# Fitting a helical minibinder to an Rrf2 family regulator

How does a small protein grip a surface made largely of greasy side chains, with charges scattered around its rim? It has to cover leucines, isoleucines and methionines without stranding polar groups among them. That is the problem posed by this site on an Rrf2 family transcriptional regulator from Eubacteriales.

The target sequence, possibly one domain of the protein: MQLNITTDYAIRAVLQLAKSNKVLSTTKIAEEMNIPGNYLPSIIQKLRESGIVSVKRGAKGGSDLARPASEISLYEIINAMETTTRINRCLEPDCYCSRDATEDCKVREAYQEMQVLMDKCMQNITLADLV

The starting binder, 69 residues long: MSEEEKELLEVFKRVFDVFFYIFKLMPESGGKGKKIKILFEFFEELGKILAKNSNLYEAFLEEMEKRFS

The predicted pose of the binder on its target:
């Protein structure tokens, strides 16, 4: 797994929402967190669809956290922005190991153990821990 | 190293890079002791995985030396 740049922008955005504890416009988030403005609308939409932010329309509109910062895990943010959280393609649901590749069990076991380690780390860190 | 071992080493490097990114996000003052606890737990678990894969252990130590030299 390698984090793309939009994931970094998303983490910056939700950190600002958590620190401000109020509704912020997309323009203000972009300016304060040095995020290119063209990236932010799609980032906010993905975060909204994942239940991390809520969006308010109108002249005083913008975004705020949909849940308390202590209830939003880093895993949720990364999962909302990444196509997959799998560290290797072999671990994807539709990927199979060869039927005759019993010798490869040790390598795949190591991949699985590393995946568990990363998932647990990301799940144990909340947005409140990052503020 | 075999192709499988090379792939596993690359996954190891990515896991370490993602962890280091996450670790740098955490404030030193936030949640007293949590940052240190996360660091120890990560390396403890990583060490268990490494112990099962001796060829990776040597390659991992070489990578650590480069990153902290």
């Amino acid at each position: 797994m390698q984090l793309n740049i939009t994931t970094d922008y998303a983490i910056r955005a939700v950190l600002q929402l958590a620190k401000s504890n109020k509704v912020l416009s997309t323009t203000k988030i972009a300016e304060e967190m040095n995020i290119p403005g063209n990236y932010l609308p799609s980032i906010i939409q993905k975060l909204r669809e994942s239940g991390i932010v809520s969006v308010k329309r109108g002249a005083k509109g913008g975004s705020d956290l949909a849940r308390p910062a202590s209830e939003i895990s880093l895993y949720e943010i990364i999962n909302a922005m990444e196509t997959t959280t799998r560290i290797n393609r072999c671990l994807e649901p539709d990927c199979y190991c060869s039927r005759d590749a019993t010798e490869d069990c040790k390598v795949r076991e190591a991949y699985q153990e590393m995946q568990v380690l990363m998932d647990k780390c990301m799940q144990n860190i909340t947005l409140a821990d990052l503020v | 190293m075999s192709e499988e071992e090379k792939e596993l080493l690359e996954v190891f490097k990515r896991v370490f890079d993602v962890f280091f990114y996450i670790f740098k996000l955490m404030p030193e003052s936030g949640g007293k002791g949590k940052k240190i606890k996360i660091l120890f737990e990560f390396f403890e678990e990583l060490g268990k995985i490494l112990a099962k894969n001796s060829n990776l252990y040597e390659a991992f130590l070489e990578e650590m030396e480069k990153r902290f030299s």

The binder presents two helices to the site. Every structure and effect described here comes from a computer model's assessment of the interface, with nothing measured. Each mutant is built on the best design so far and compared with it, and all replacements are in the binder.

## Where both helices meet target Met114

What does Glu7→Lys/Leu46→Phe/Lys52→Ser do? The mutant ranks about the same, so the starting design stays. On the second helix, Phe46 keeps leucine's contact with target Leu117 and adds Met114, while Ser52 gives up a salt bridge to target Glu113. Position 7, on the first helix, loses only a glancing touch. Gain and loss may cancel, or neither may matter much.

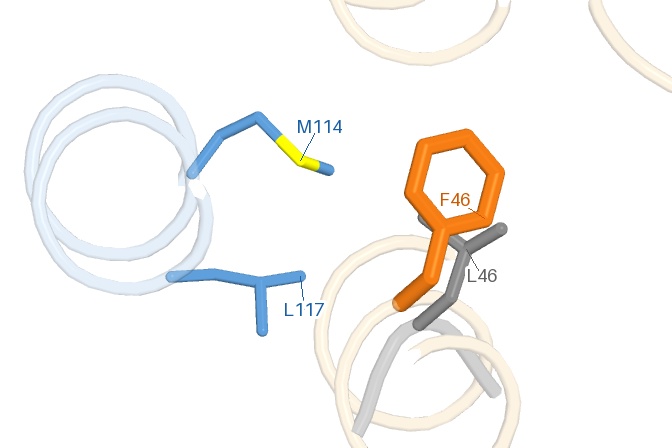
Leu46→Phe beside target Met114 and Leu117, with the old side chain gray, the new one orange and target residues blue. These views use one predicted model apiece and draw its polar contacts as dashes; the description keeps to bonds found in a majority of the models.

How does Val11→Thr, on the first helix, fare? It ranks better and becomes the best design so far. Threonine has nearly valine's shape and lies against the same target residues, Ile87, Tyr111 and Met114. Its hydroxyl may suit a spot beside polar target Asn88. Farther along, binder Ile22 picks up target Met122.

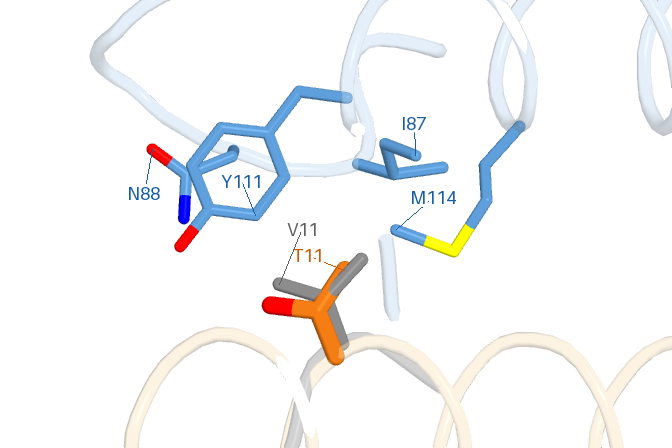
Val11→Thr with target Ile87, Asn88, Tyr111 and Met114.

What about Glu7→Ser/Phe19→Ser/Ile49→Asn? This mutant comes out far behind in the prediction. Ser7 gains a hydrogen bond to target Tyr111, but Ser19 loses phenylalanine's contact with target Cys121, and Asn49 only grazes target Ala110, Glu113 and Met114, where isoleucine sat snugly. Losing hydrophobic cover on both helices is the likely cost.

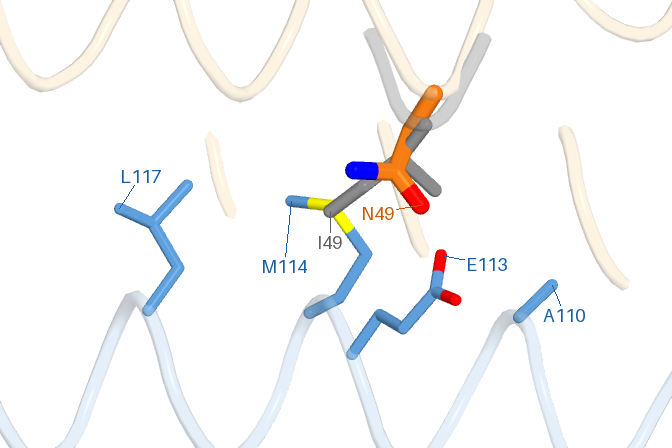
Ile49→Asn with target Ala110, Glu113, Met114 and Leu117.

How does Val18→Asp/Lys34→Glu/Ile49→Val compare? It is predicted to bind more weakly, and the binder shifts on the target. Asp18 hydrogen-bonds to the backbone of target Leu3 but loses Met118. Reversing the charge at 34 removes a salt bridge to target Asp129 and a hydrogen bond to the Asn124 backbone. Val49 retains only target Ala110. Any of these could contribute.

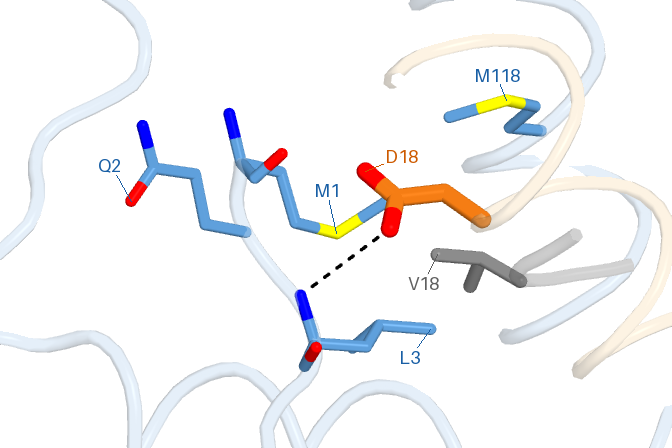
Val18→Asp with target Met1, Gln2, Leu3 and Met118.

And Ile49→Val by itself? It ranks worse. Valine, one carbon smaller, still touches target Glu113 and Met114 but no longer Ala110. Isoleucine's extra reach appears to let it span the whole patch.

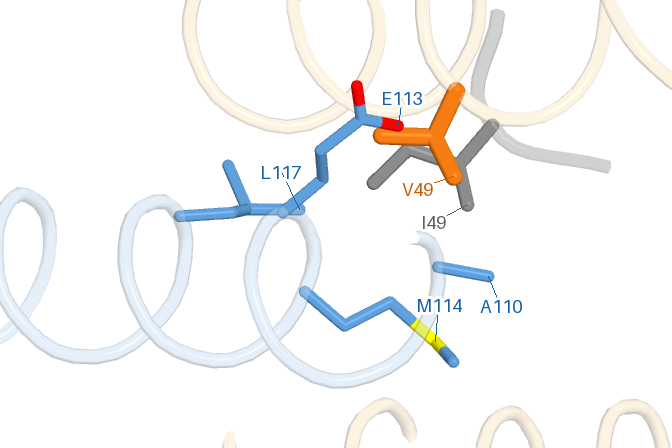
Ile49→Val with target Ala110, Glu113, Met114 and Leu117.

What happens with Leu8→Phe, early in the first helix? The ranking is essentially unchanged, and leucine stays. Phe8 keeps target Tyr111, adding a backbone hydrogen bond to it, and trades Ala110 for Met114. Binder Thr11 meanwhile loses target Met114, so the ring may simply redistribute the packing.

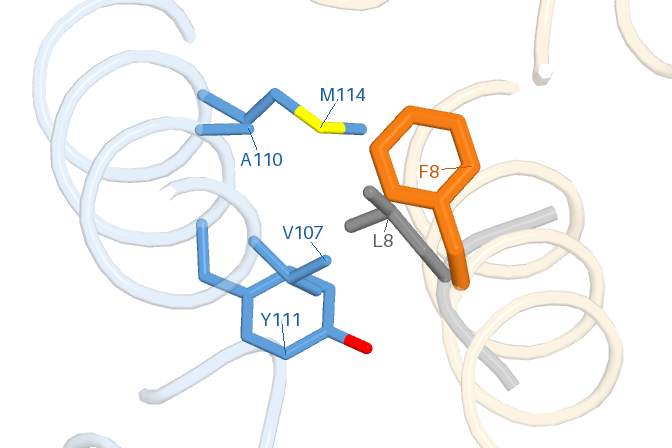
Leu8→Phe with target Val107, Ala110, Tyr111 and Met114.

## The target's N-terminus and its helical face

Where does Val18→Trp/Lys34→Arg/Lys52→Arg land? It is expected to be a weaker binder. Both arginines preserve the lysines' salt bridges. Trp18 stays against target Met1 and Leu3 but swaps Met118 for Ile78, and binder contacts with target Met122 and Ile125 disappear. The bulky ring may prop the helices away from the surface, though it is not tested alone.

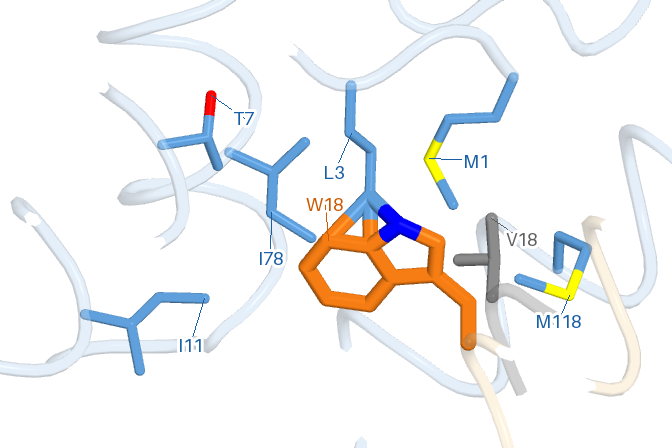
Val18→Trp with target Met1, Leu3, Ile78 and Met118.

What is the effect of Ile49→Tyr? The mutant is less likely to bind, by the model. Tyrosine hydrogen-bonds to target Glu113 but leaves Met114, and binder Lys52 loses its salt bridge to that same glutamate. With both a smaller and a larger side chain falling behind, position 49 seems to depend on a close aliphatic fit.

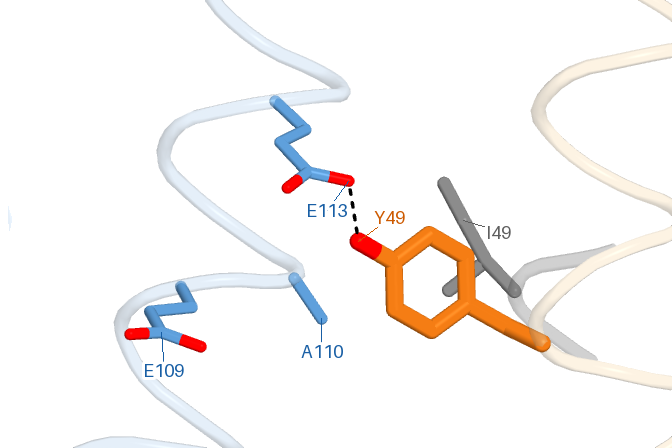
Ile49→Tyr with target Glu109, Ala110 and Glu113, the old binder overlaid on the new pose.

How does Leu8→Phe/Ile38→Glu/Lys52→Arg do? It ranks worse. Phe8, neutral by itself on this design, again reaches target Met114, and Arg52 keeps the bridge to target Glu113. Suspicion therefore falls on Glu38, on the second helix, which abandons target Ile125 and only brushes Asn124. A carboxylate is a poor substitute for isoleucine against a hydrophobic neighbor.

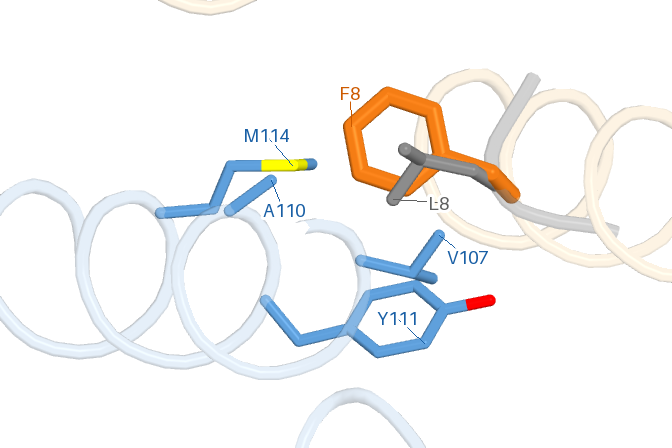
Leu8→Phe with target Val107, Ala110, Tyr111 and Met114.

What comes of Arg14→Asn/Phe19→Met/Asn53→Phe? The mutant is predicted to bind more tightly, and all three replacements are carried forward. Asn14 gives up arginine's hydrogen bond to the backbone of target Ile87 and sits loosely near Met1 and Gln2. Flexible Met19 holds target Cys121 and adds Met118. In the loop after the second helix, Phe53 settles on target Lys106, Val107 and Ala110, where asparagine had no lasting contact. Broader hydrophobic cover plausibly explains the gain, but the credit cannot be divided.

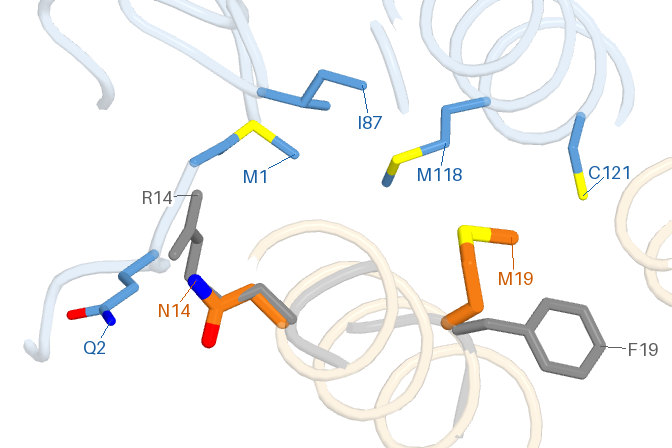
Phe19→Met and Arg14→Asn with target Met1, Gln2, Ile87, Met118 and Cys121.

How does the model treat Tyr21→Pro/Leu25→Thr/Ile38→Val? It comes out behind. Binder Tyr21 lay on target Leu3 and Ile11 and hydrogen-bonded to Asp8. Proline does none of this and tends to disrupt a helix. Thr25 also lets go of target Ile11, and Val38's contact with target Ile125 apparently cannot compensate.

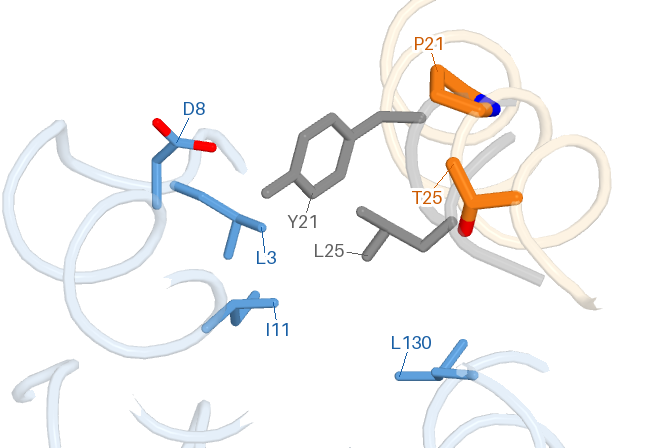
Tyr21→Pro and Leu25→Thr with target Leu3, Asp8, Ile11 and Leu130.

Does Leu8→Val change anything? The mutant ranks about level, and leucine is retained. Valine keeps its packing on target Tyr111, though not the backbone hydrogen bond, and exchanges Ala110 for Val107. This position appears to allow some latitude in hydrophobic size.

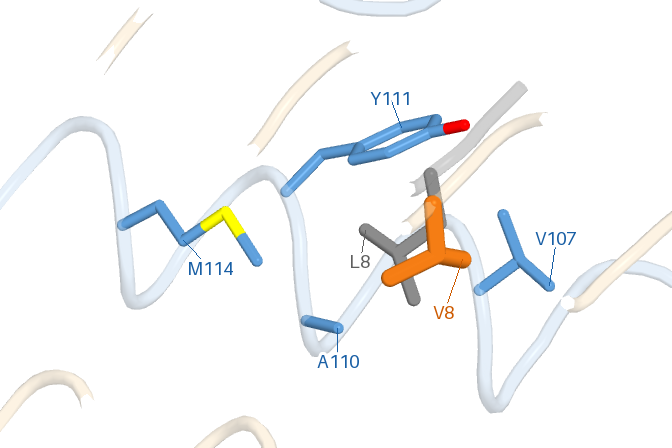
Leu8→Val with target Val107, Ala110, Tyr111 and Met114.

What about Phe42→Leu, midway along the second helix? It is expected to be a weaker binder. Phenylalanine spreads over target Leu117, Met118 and Cys121, whereas leucine just grazes Leu117. Hydrophobicity alone seems insufficient here without the ring's breadth.

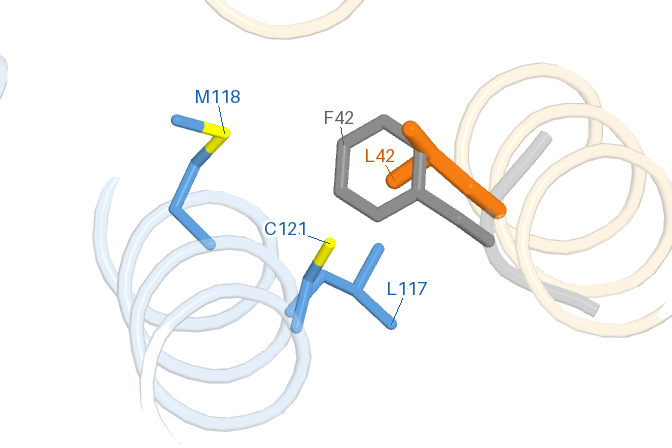
Phe42→Leu with target Leu117, Met118 and Cys121.

## The rim of the interface

What does Pro27→Lys do at the end of the first helix? It ranks far better and becomes the best design so far. Proline rested on target Leu130, yet lysine has no stable partner on the target, so its own contacts do not explain the gain. Binder Met26 now covers target Leu130, and binder Asn14 hydrogen-bonds to target Gln2. Removing proline may let the end of the helix adopt a more suitable shape.

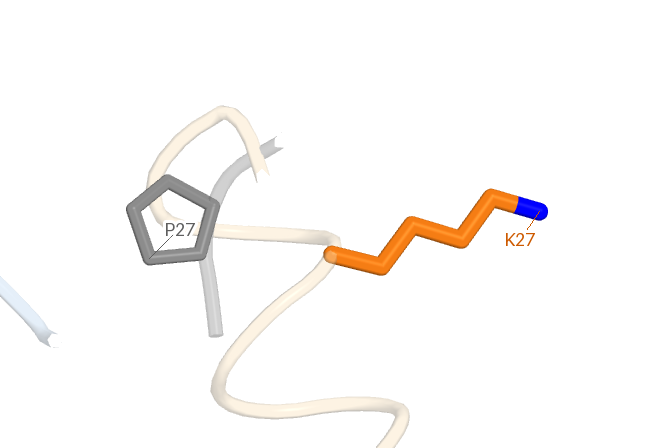
Pro27→Lys, with the old binder overlaid on the new pose and no target residue near enough to draw.

How does Lys35→His/Ile38→Leu/Phe53→Glu fare? It is predicted to bind much more weakly. By now binder Lys35 supplies a salt bridge to target Asp129 and a hydrogen bond to the Asn124 backbone, and histidine keeps neither. Glu53 remains against target Lys106 but uncovers Val107 and Ala110. Leu38 gains target Cys121 and Ile125, which seems too little to offset losses at both ends of the second helix.

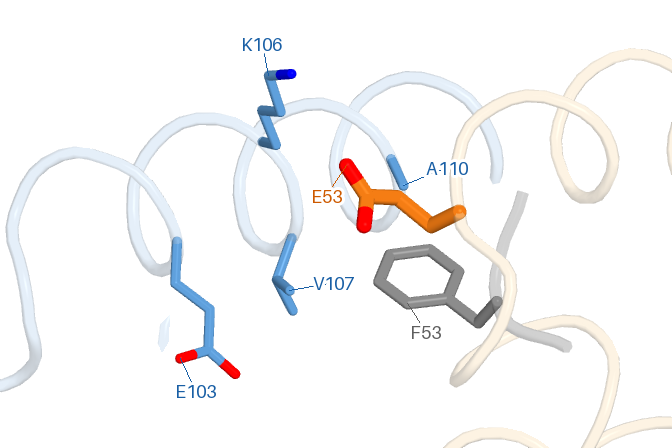
Phe53→Glu with target Glu103, Lys106, Val107 and Ala110.

Does Phe20→Tyr, on the first helix, matter? The ranking hardly moves, and phenylalanine stays. Neither ring makes a sustained contact with the target, so the added hydroxyl presumably has nothing there to engage.

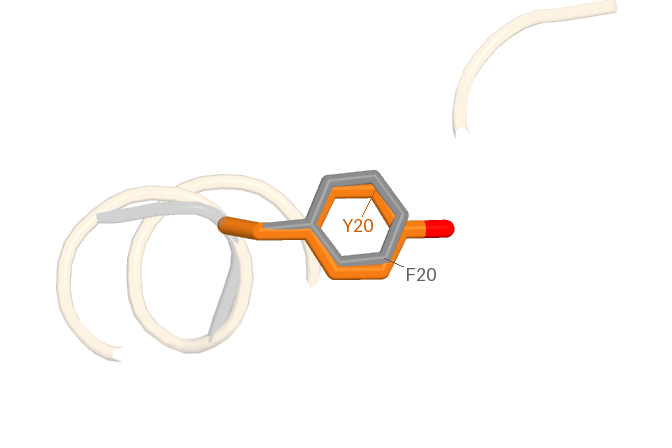
Phe20→Tyr, with no target residue near enough to draw.

## Around target Tyr111 and Met118

What does Leu8→Phe do in the current design? This time it ranks worse. Leucine now touches target Val107, Ala110 and Tyr111, and phenylalanine trades Val107 for Met114. Binder Phe53 has joined the same patch since the neutral result, perhaps leaving less room for another ring. A replacement's effect can depend on what surrounds it.

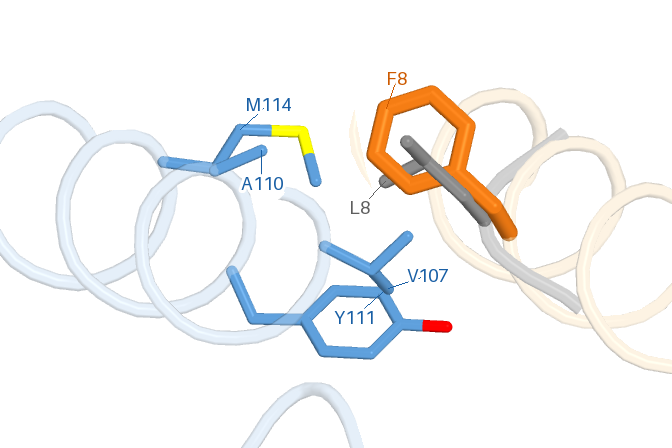
Leu8→Phe with target Val107, Ala110, Tyr111 and Met114.

How does Glu4→Gln/Val15→Thr/Phe42→Tyr compare? It is less likely to bind, by the model. Gln4 turns a like-charge encounter with target Asp104 into a hydrogen bond. However, Thr15 loses target Ile87, and Tyr42 leaves target Leu117 and Met118 for Lys120, keeping Cys121. Hydroxyls in the hydrophobic center probably cost more than the rim gains.

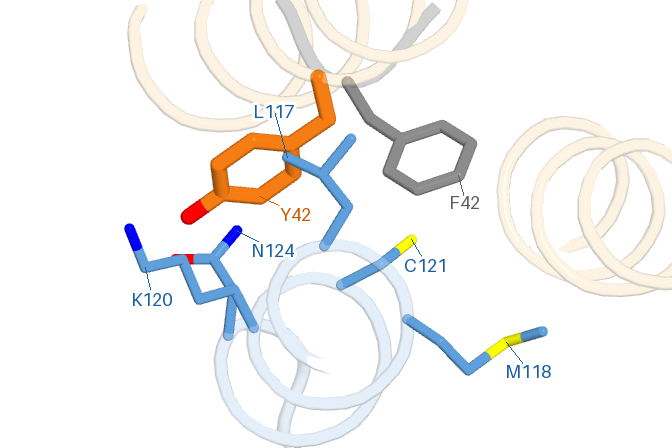
Phe42→Tyr with target Leu117, Met118, Lys120, Cys121 and Asn124.

And Thr11→Met? The mutant comes out behind in the prediction. Methionine keeps target Ile87 and Tyr111 and adds Met114, but threonine's hydrogen bond to target Asn88, present in the current design, is lost, as is the one from binder Glu7. Threonine outranks both valine and methionine, suggesting that its hydroxyl is worth more than extra hydrophobic surface.

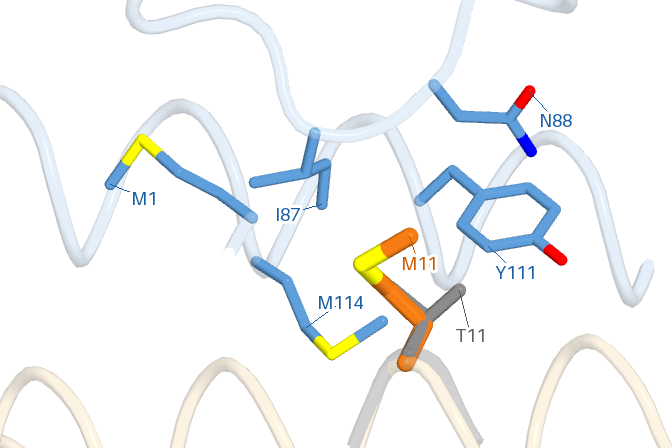
Thr11→Met with target Met1, Ile87, Asn88, Tyr111 and Met114.

## What this target wants

The best design overall carries Val11→Thr/Arg14→Asn/Phe19→Met/Pro27→Lys/Asn53→Phe. It ranks far better than the start, and the model is confident in its interface.

Its sequence: MSEEEKELLETFKNVFDVMFYIFKLMKESGGKGKKIKILFEFFEELGKILAKFSNLYEAFLEEMEKRFS

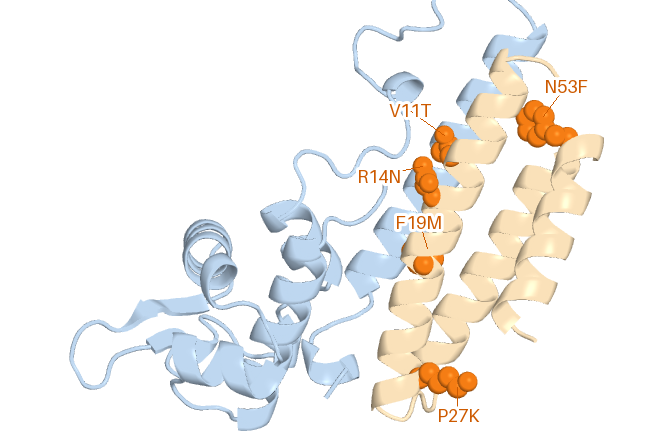
The final complex, with the target pale blue, the binder pale orange and side chains that differ from the start as orange spheres.

The predictions favor continuous hydrophobic cover along the target helix from Val107 to Met122. The clearest preferences are for binder Phe42, broad enough to cover target Leu117, Met118 and Cys121, and binder Ile49, fitted to target Ala110, Glu113 and Met114. Leucine is a sound choice at binder position 8. Binder Val15, Val18, Met19 and Phe53 extend the cover, although their support comes only from combined replacements.

At the margins, the model favors a small hydroxyl side chain at binder position 11, beside target Asn88, and lysine over proline at 27, probably for the helix's sake. The best design also keeps binder Tyr21 against target Leu3, Asp8 and Ile11, and pairs binder Lys35 and Lys52 with target Asp129 and Glu113, though none of these is tested alone.

The predictions argue against shrinking the side chains at binder positions 42 and 49, adding bulk at 8, 11 or 49, and putting polar or charged groups in the hydrophobic center. A new hydrogen bond that comes at the expense of that packing tends to leave the design behind.